# Side-chain swaps in a minibinder against a Streptomyces DUF1579 protein

The target was a DUF1579 family protein from Streptomyces, possibly a single domain of it. Its site consisted mostly of strands, with adjoining loops and helical segments, and mixed hydrophobic with charged side chains.

Target sequence: MHDLDFLLGSLRCLFRTGAVRTARVRPILGGHYYQLDLTHVRPRKKERIRGSWVLGWDRVDSAFVSYYFDDAGIQGTSTSPGWLDGHFVLTGSFVLGELQQHAVIKSDITRIDEDHFTIAEHIEKDGTWVLLDTQDCARKR

Starting binder, 79 residues: MSFFDKLMGLADKLSEAIIKDDKKKMEKYIKKVEKLLKKLSKKSKEKIKKKVKKLRKIAFSKGMFTDQKIFFVKALLIL

Co-folded model of the target and the binder:
């Protein structure tokens, strides 16, 4: 679970579009999982929870497990071996509800420093990873 | 330049139009995507029509944030 400490506090992620997503992290179910409540920042509007991201540890497979679902109809599960050479890489299968399709997605989290990281999202196509978007994330302790 | 490279280039231009909320350019690049798919895709005319209809629905959606729109636009055209 120390590999997940980069999430502790609150997160503010900036997309290349200028959109901003925030997350607040809390332990759940006796501290076996971290839950992130995801919101999009809206000018002059109340923020509301638009997604959920739950992370834990699979002690049998020695891997981090991730469950994601949001208001855009994206949902899926993924796993990561943890941090390797500055990357926390999640790979898994997702439902893209708006597209009525499944996809294999890689989320490549790159550490910049103790309080900064990036997320690069990829879809698998014909044995290759195709980049979709990136986020620049900052942690507030 | 490959079919996929041309398609991703149009996806990027459509994405820029979505960010700026430039409806004329949004329609322009959706039409260019449709033309490219009809010319070079092996998909049936019905599958292309469904994909373009879905692309238009996403691009002009009032219920999505721009990051969500861009994600689905690119995913739709990749898959």
């Amino acid at each position: 679970m120390h590999d997940l400490d980069f999430l502790l506090g609150s997160l503010r992620c900036l997309f290349r579009t200028g959109a901003v997503r925030t997350a607040r992290v809390r332990p759940i179910l006796g501290g076996h999982y971290y839950q992130l409540d995801l919101t999009h920042v809206r000018p002059r509007k109340k923020e509301r929870i638009r997604g959920s991201w739950v992370l834990g540890w699979d002690r049998v497979d020695s891997a981090f497990v991730s469950y994601y679902f949001d208001d855009a109809g994206i949902q899926g599960t993924s796993t990561s071996p943890g941090w390797l050479d500055g990357h926390f890489v999640l790979t898994g299968s997702f439902v893209l509800g708006e597209l009525q399709q499944h996809a294999v997605i890689k989320s490549d989290i790159t550490r910049i420093d103790e309080d900064h990281f990036t997320i690069a999202e990829h879809i698998e196509k014909d044995g290759t990873w195709v980049l979709l978007d990136t986020q620049d994330c900052a942690r507030k302790r | 330049m490959s079919f996929f490279d041309k398609l991703m280039g149009l996806a990027d231009k459509l994405s820029e139009a979505i960010i700026k909320d430039d409806k004329k350019k949004m329609e322009k690049y959706i039409k260019k995507v449709e033309k490219l798919l009809k010319k070079l895709s092996k998909k049936s005319k019905e599958k292309i029509k469904k994909k373009v209809k879905k692309l238009r629905k996403i691009a002009f959606s009032k219920g999505m944030f721009t990051d969500q729109k861009i994600f689905f636009v690119k995913a739709l055209l990749i898959l």

All structures and binding outcomes here were computed, not measured.

The starting binder engaged mainly through helix 4, where Phe71 and Phe72 lay against a hydrophobic patch formed by target Ile74, Leu96, Leu99 and Leu132. Each candidate was built on and compared with the best design so far, called the template. Swaps always refer to binder residues.

## Ile19Trp + Gln68Phe + Phe71Trp

With Ile19Trp + Gln68Phe + Phe71Trp, predicted binding was far weaker. In the template, Ile19 had touched target Thr17, Gln68 had hydrogen-bonded to target Asp71, and Phe71 had rested on the patch. The candidate could not be placed reliably, so crowding by the larger rings was only a possible cause.

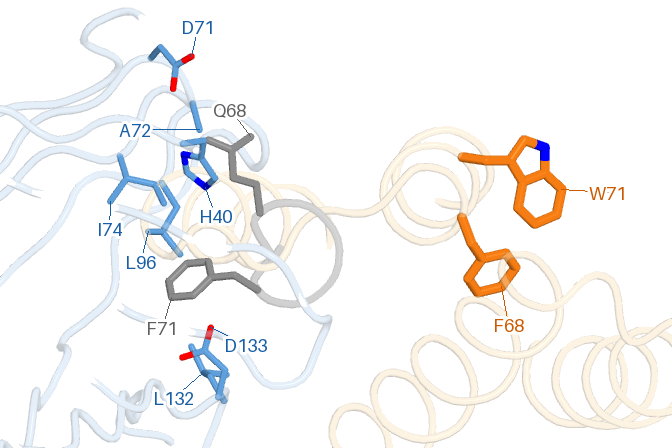
Phe71Trp and Gln68Phe overlaid on the template's pose near target Asp71, Ile74 and Leu96, with old side chains gray, new ones orange and target residues blue. Here and below, any dashes link polar atoms that lie close in one sampled model; the text follows the consensus of the predictions, so the two can differ.

## Asp67Asn + Phe72Glu + Ala75Leu

In the computations, Asp67Asn + Phe72Glu + Ala75Leu weakened binding severely, and no dependable pose emerged. Asp67 had hydrogen-bonded to target His40, and Ala75 had grazed the patch. Glu72 put an acid where a ring had met target Ile74, Glu98 and Leu99, a plausible mismatch that was not tested alone.

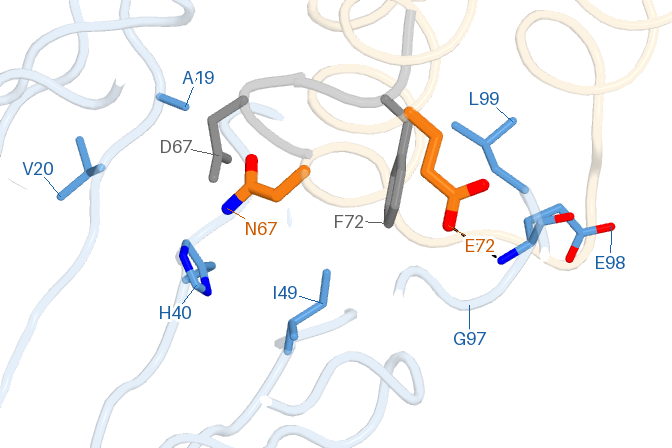
Phe72Glu and Asp67Asn with target His40, Glu98 and Leu99.

## Phe65Gln + Ile70Phe + Phe72Thr

With Phe65Gln + Ile70Phe + Phe72Thr, the modelled grip was much worse. Gln65 lost contact with target Arg42, while Phe70 added target Ala19. Thr72 kept only target Leu99 of the ring's former partners, suggesting it was too small to cover the patch.

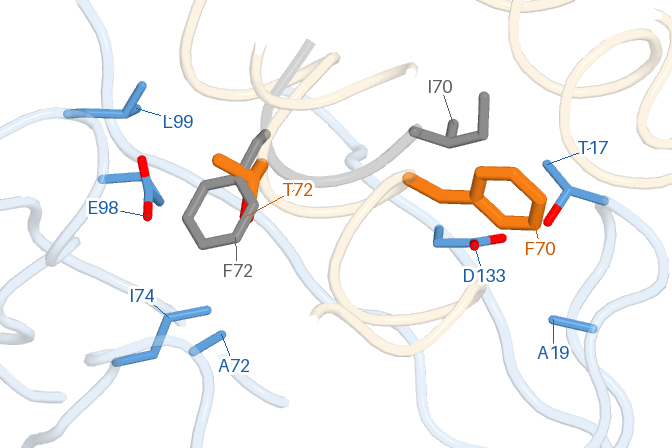
Phe72Thr and Ile70Phe with target Thr17, Ala19, Ile74 and Leu99.

## Ala75Ser

This candidate carried Ala75Ser alone and was predicted to bind more tightly. Serine, like alanine, only brushed target Leu96, Leu99, Ile123 and Leu132, so local contacts did not explain the gain. Elsewhere, binder Ile19 left target Thr17 to lie against Arg42 and form a backbone hydrogen bond with target Lys45. The candidate became the template.

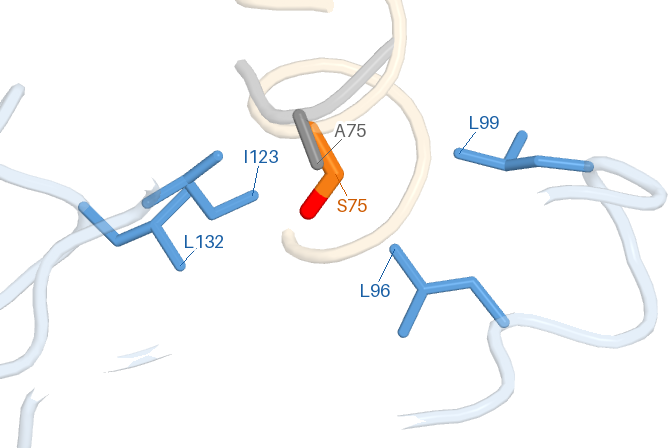
Ala75Ser with target Leu96, Leu99, Ile123 and Leu132.

## Phe71Leu + Phe72Tyr + Leu79Gln

Phe71Leu + Phe72Tyr + Leu79Gln made the binder far less potent in the prediction. Leu71 held target Leu96 but lost Ile74 and Leu132. Tyr72 added hydrogen bonds to target Gly97 and Glu98. Gln79 traded packing on target Ala103 and Ile123, and a backbone bond to Lys125, for a hydrogen bond to target Gln101. The new bonds apparently could not repay the lost hydrophobic contact.

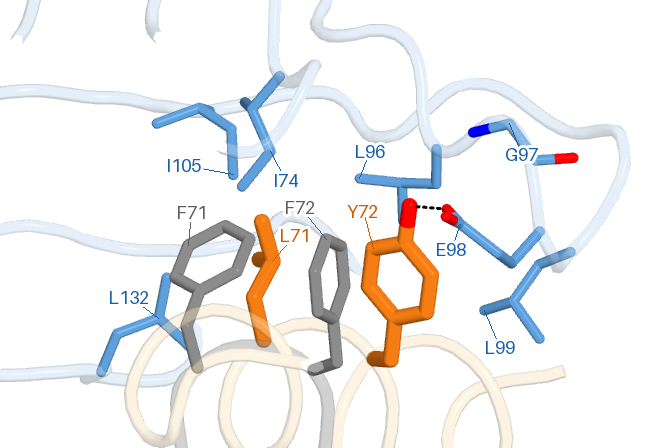
Phe72Tyr and Phe71Leu with target Ile74, Leu96, Gly97 and Glu98.

## Phe65His + Phe71Ile + Phe72Tyr

For Phe65His + Phe71Ile + Phe72Tyr, predicted binding roughly matched the template, which was retained. Ile71 made only slight contact with the patch. However, Tyr72 kept most of its packing and hydrogen-bonded to the target backbone at Ala72, Gly73, Gly97 and Glu98, while His65 added a bond to the backbone of target Arg48. These gains may have offset the missing ring.

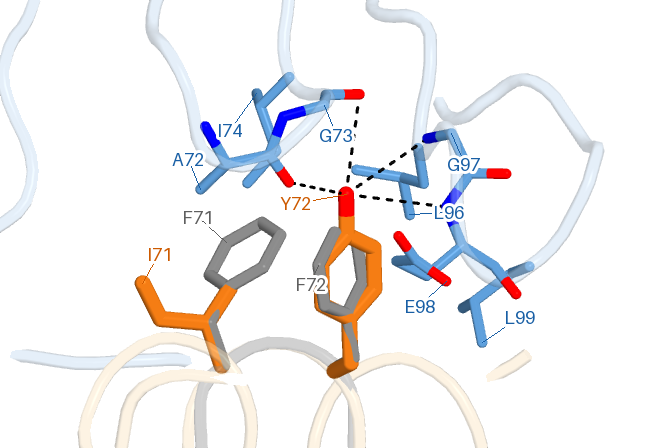
Phe72Tyr and Phe71Ile with target Ala72, Gly73, Ile74, Gly97 and Glu98.

## Ile18Ala + Lys54Arg + Asp67Glu

Ile18Ala + Lys54Arg + Asp67Glu was computed to weaken binding greatly. Ala18 lost a slight contact with target Lys45, and Arg54 lost lysine's hydrogen bond to the backbone of target Leu99. Glu67 lay against target Phe15, Ala19 and His40 without aspartate's salt bridge to Arg42. Keeping the same charges had not preserved the polar contacts, perhaps because side-chain length and shape mattered too.

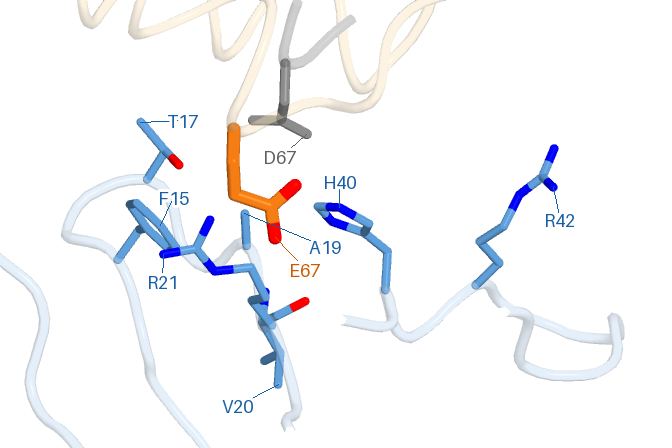
Asp67Glu with target Phe15, Ala19, His40 and Arg42.

## Ile19Ala + Ser75Ala + Leu79Met

With Ile19Ala + Ser75Ala + Leu79Met, the predicted hold was worse. Ala19 touched target Gly18 instead of Arg42 and Lys45. Met79 kept target Gln101 and Ile123 but lost Ala103 and the backbone bond to Lys125. Ala75 had the same light contacts as serine, yet undid an earlier gain, so any of the swaps could have contributed.

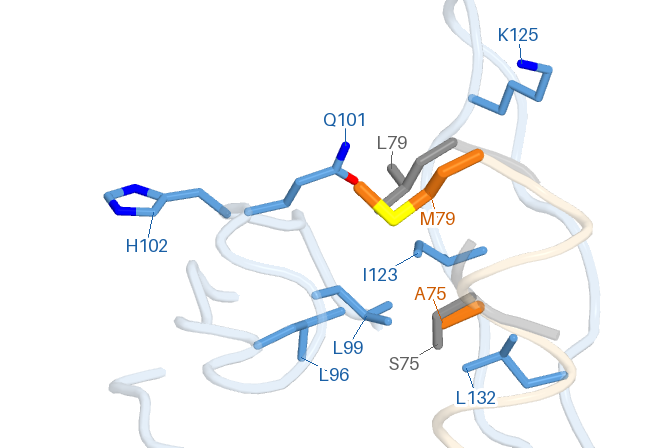
Leu79Met and Ser75Ala with target Leu99, Gln101, Ile123 and Lys125.

## Ile58Val + Phe72Leu + Ser75Ala

The candidate bearing Ile58Val + Phe72Leu + Ser75Ala was a looser binder in the model. Val58 and Ala75 stayed at the margins of contact, like their predecessors. Leu72 still met target Ile74, Leu96 and Leu99 but no longer reached Ala72 or Glu98. The pose shifted, and binder Ile19 left target Arg42 and Lys45.

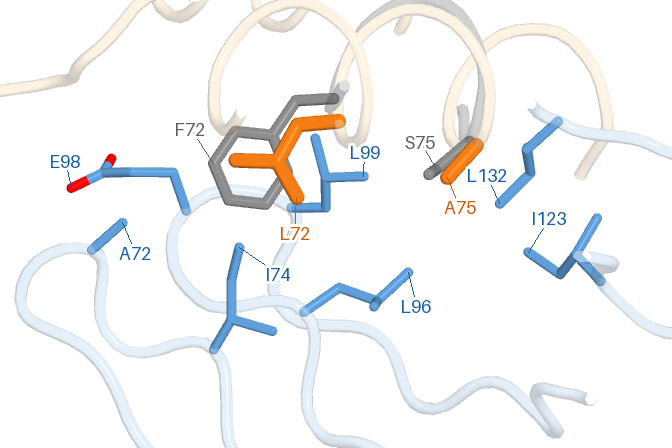
Phe72Leu and Ser75Ala with target Ala72, Ile74, Leu96 and Leu99.

## Met8Tyr + Gln68Arg + Phe71Tyr

Met8Tyr + Gln68Arg + Phe71Tyr left the binder much less potent by prediction, with no trustworthy pose. Met8 had skimmed target Val130, and Gln68 had sat against target Ile49 and Ala72. A long cation at 68 or a hydroxyl at 71 might have suited these nonpolar surroundings poorly, but the effects could not be separated.

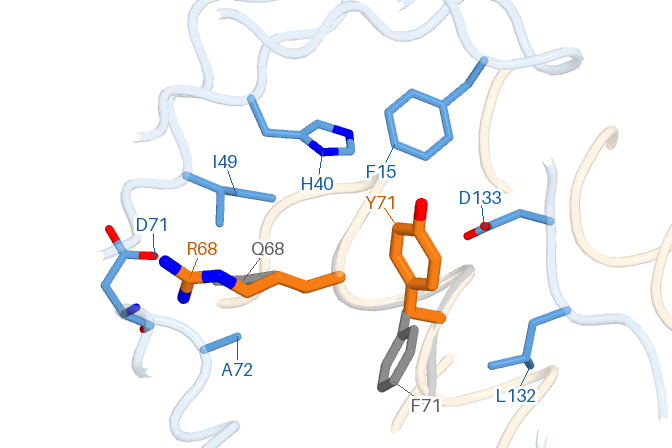
Phe71Tyr and Gln68Arg overlaid on the template's pose near target Ile49, Ala72 and Leu132.

## Phe72Leu

With Phe72Leu alone, predicted binding was looser. Leucine again covered target Ile74, Leu96 and Leu99 while missing Ala72 and Glu98, and again the pose moved. This isolated swap suggested that hydrophobicity was insufficient here and that the reach of an aromatic ring helped seat the binder.

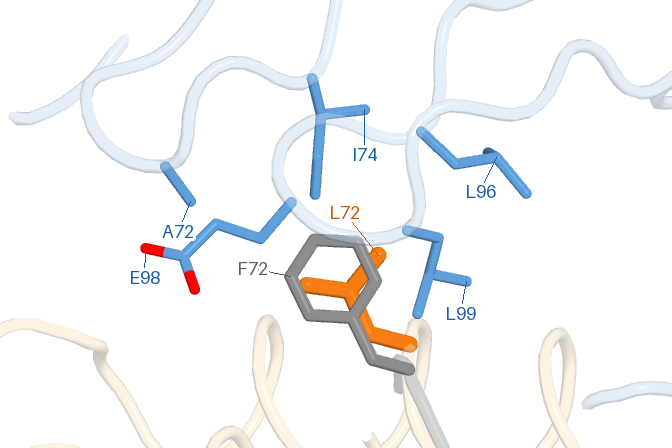
Phe72Leu with target Ala72, Ile74, Leu96, Glu98 and Leu99.

## Ile70Ala

In the computations, Ile70Ala weakened binding sharply. Isoleucine had only grazed target Arg42, and alanine made no lasting contact, too small a difference to explain the result. Binder Ile19 also lost target Arg42 and Lys45, so Ile70 may have supported the binder's own arrangement at this edge.

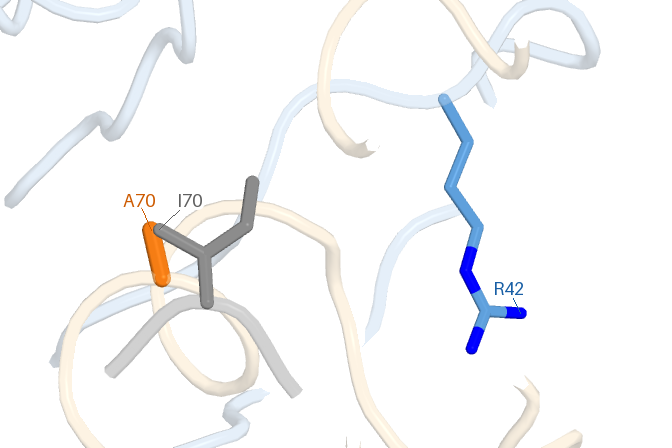
Ile70Ala with target Arg42.

## Ile18Gln

With Ile18Gln, the predicted grip was far worse, and the binder had no reliable placement. Isoleucine's faint contact with target Lys45 did not account for this. A polar amide may have disturbed packing within the binder.

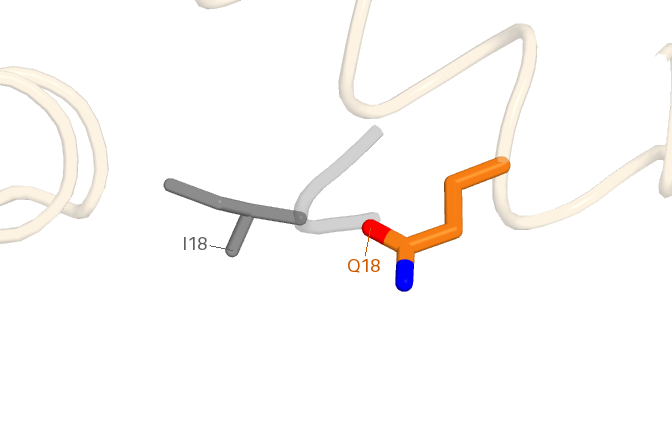
Ile18Gln overlaid on the template's pose, with no target residue near enough to be drawn.

## Met64Gly + Phe72Ser + Leu79Glu

Met64Gly + Phe72Ser + Leu79Glu was predicted to loosen binding drastically, leaving no credible pose. Met64 had rested on target Glu98, Phe72 on the patch, and Leu79 on target Gln101, Ala103 and Ile123. Removing all of these hydrophobic side chains together probably left too little to anchor the binder.

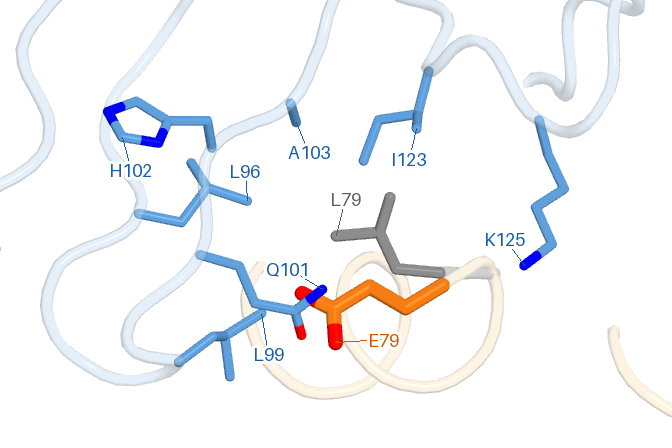
Leu79Glu overlaid on the template's pose near target Gln101, Ala103, Ile123 and Lys125.

## Ile18Tyr

The candidate with Ile18Tyr was a much looser binder in the model. Tyrosine found no steady target partner and the pose shifted, breaking the hydrogen bonds from binder Ile19 and Thr66 to target Lys45. The bulky, polar-tipped ring may have displaced helix 1.

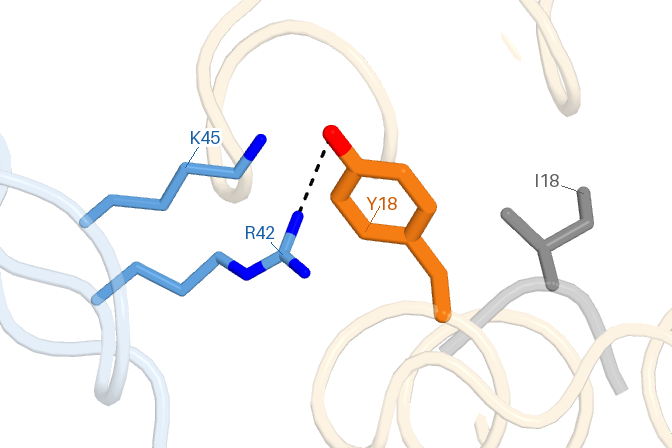
Ile18Tyr with target Arg42 and Lys45.

## Ile18Leu + Leu36Phe + Phe65Lys

Ile18Leu + Leu36Phe + Phe65Lys made the binder more potent in the prediction, and this candidate became the template. Leu18 still only skimmed target Lys45, and position 36, in helix 2, stayed clear of the target. Lys65, in the loop before helix 4, kept the ring's packing on target Glu47, Arg48 and Ile49, adding a hydrogen bond to the Arg48 backbone and a salt bridge to target Asp71. Binder Gln68 also bonded to that aspartate. Lysine's nonpolar stem and charged tip offered a plausible explanation, although the swap was not isolated.

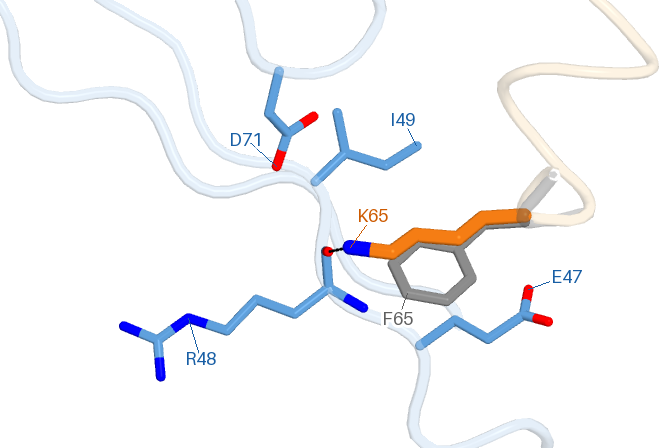
Phe65Lys with target Glu47, Arg48, Ile49 and Asp71.

## Leu18Ala

With Leu18Ala, the modelled grip was about the same, and the template was kept. Leucine's light touch on target Lys45 gave way to a backbone hydrogen bond, and binder Asp21 gained a salt bridge to the same lysine. A small nonpolar residue was thus tolerated here, hinting that the earlier loss with Ile18Ala owed more to its companion swaps, though the template had since changed.

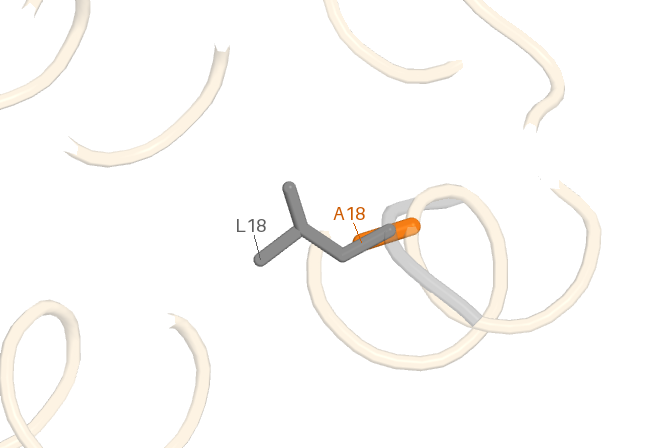
Leu18Ala, with no target residue close enough to be drawn.

## The best design and what the target wanted

The best design carried Ile18Leu + Leu36Phe + Phe65Lys + Ala75Ser. It was predicted to bind far better than the starting binder, with a confidently modelled interface.

Final binder: MSFFDKLMGLADKLSEALIKDDKKKMEKYIKKVEKFLKKLSKKSKEKIKKKVKKLRKIAFSKGMKTDQKIFFVKSLLIL

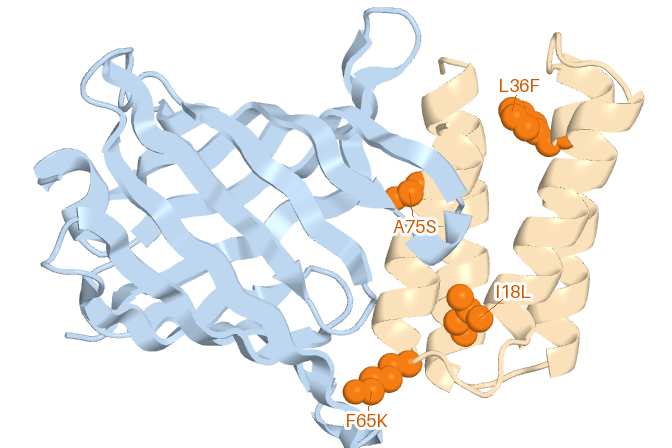
The final complex, with the target pale blue, the binder pale orange and side chains that differ from the start as orange spheres.

The predictions favored a hydrophobic face on helix 4 covering target Ile74, Leu96, Leu99 and Leu132. Binder position 72 wanted an aromatic ring, and position 71 did best with phenylalanine, although an Ile71 and Tyr72 pairing held level alongside His65. Leu76, Ile78 and Leu79 extended this face across target Leu99, Ile123 and Val130. Serine was preferred to alanine at 75, for reasons the contacts left unclear.

Around that core, the models favored polar partners with the right reach: binder Lys65 and Gln68 for target Asp71, binder Asp67 for target Arg42, and binder Lys54 for the backbone of target Leu99. Support for these came only from combined swaps. Binder Ile19 lay against target Arg42 and Lys45 in both improved templates.

The predictions argued against leucine or small or acidic residues at 72, alanine at 70, and glutamine or tyrosine at 18, where nonpolar aliphatic side chains were tolerated. Less certainly, they disfavored polar residues at 79 and larger rings at 71. Positions 18 and 70 showed that even residues at the very edge of the interface could not be swapped freely.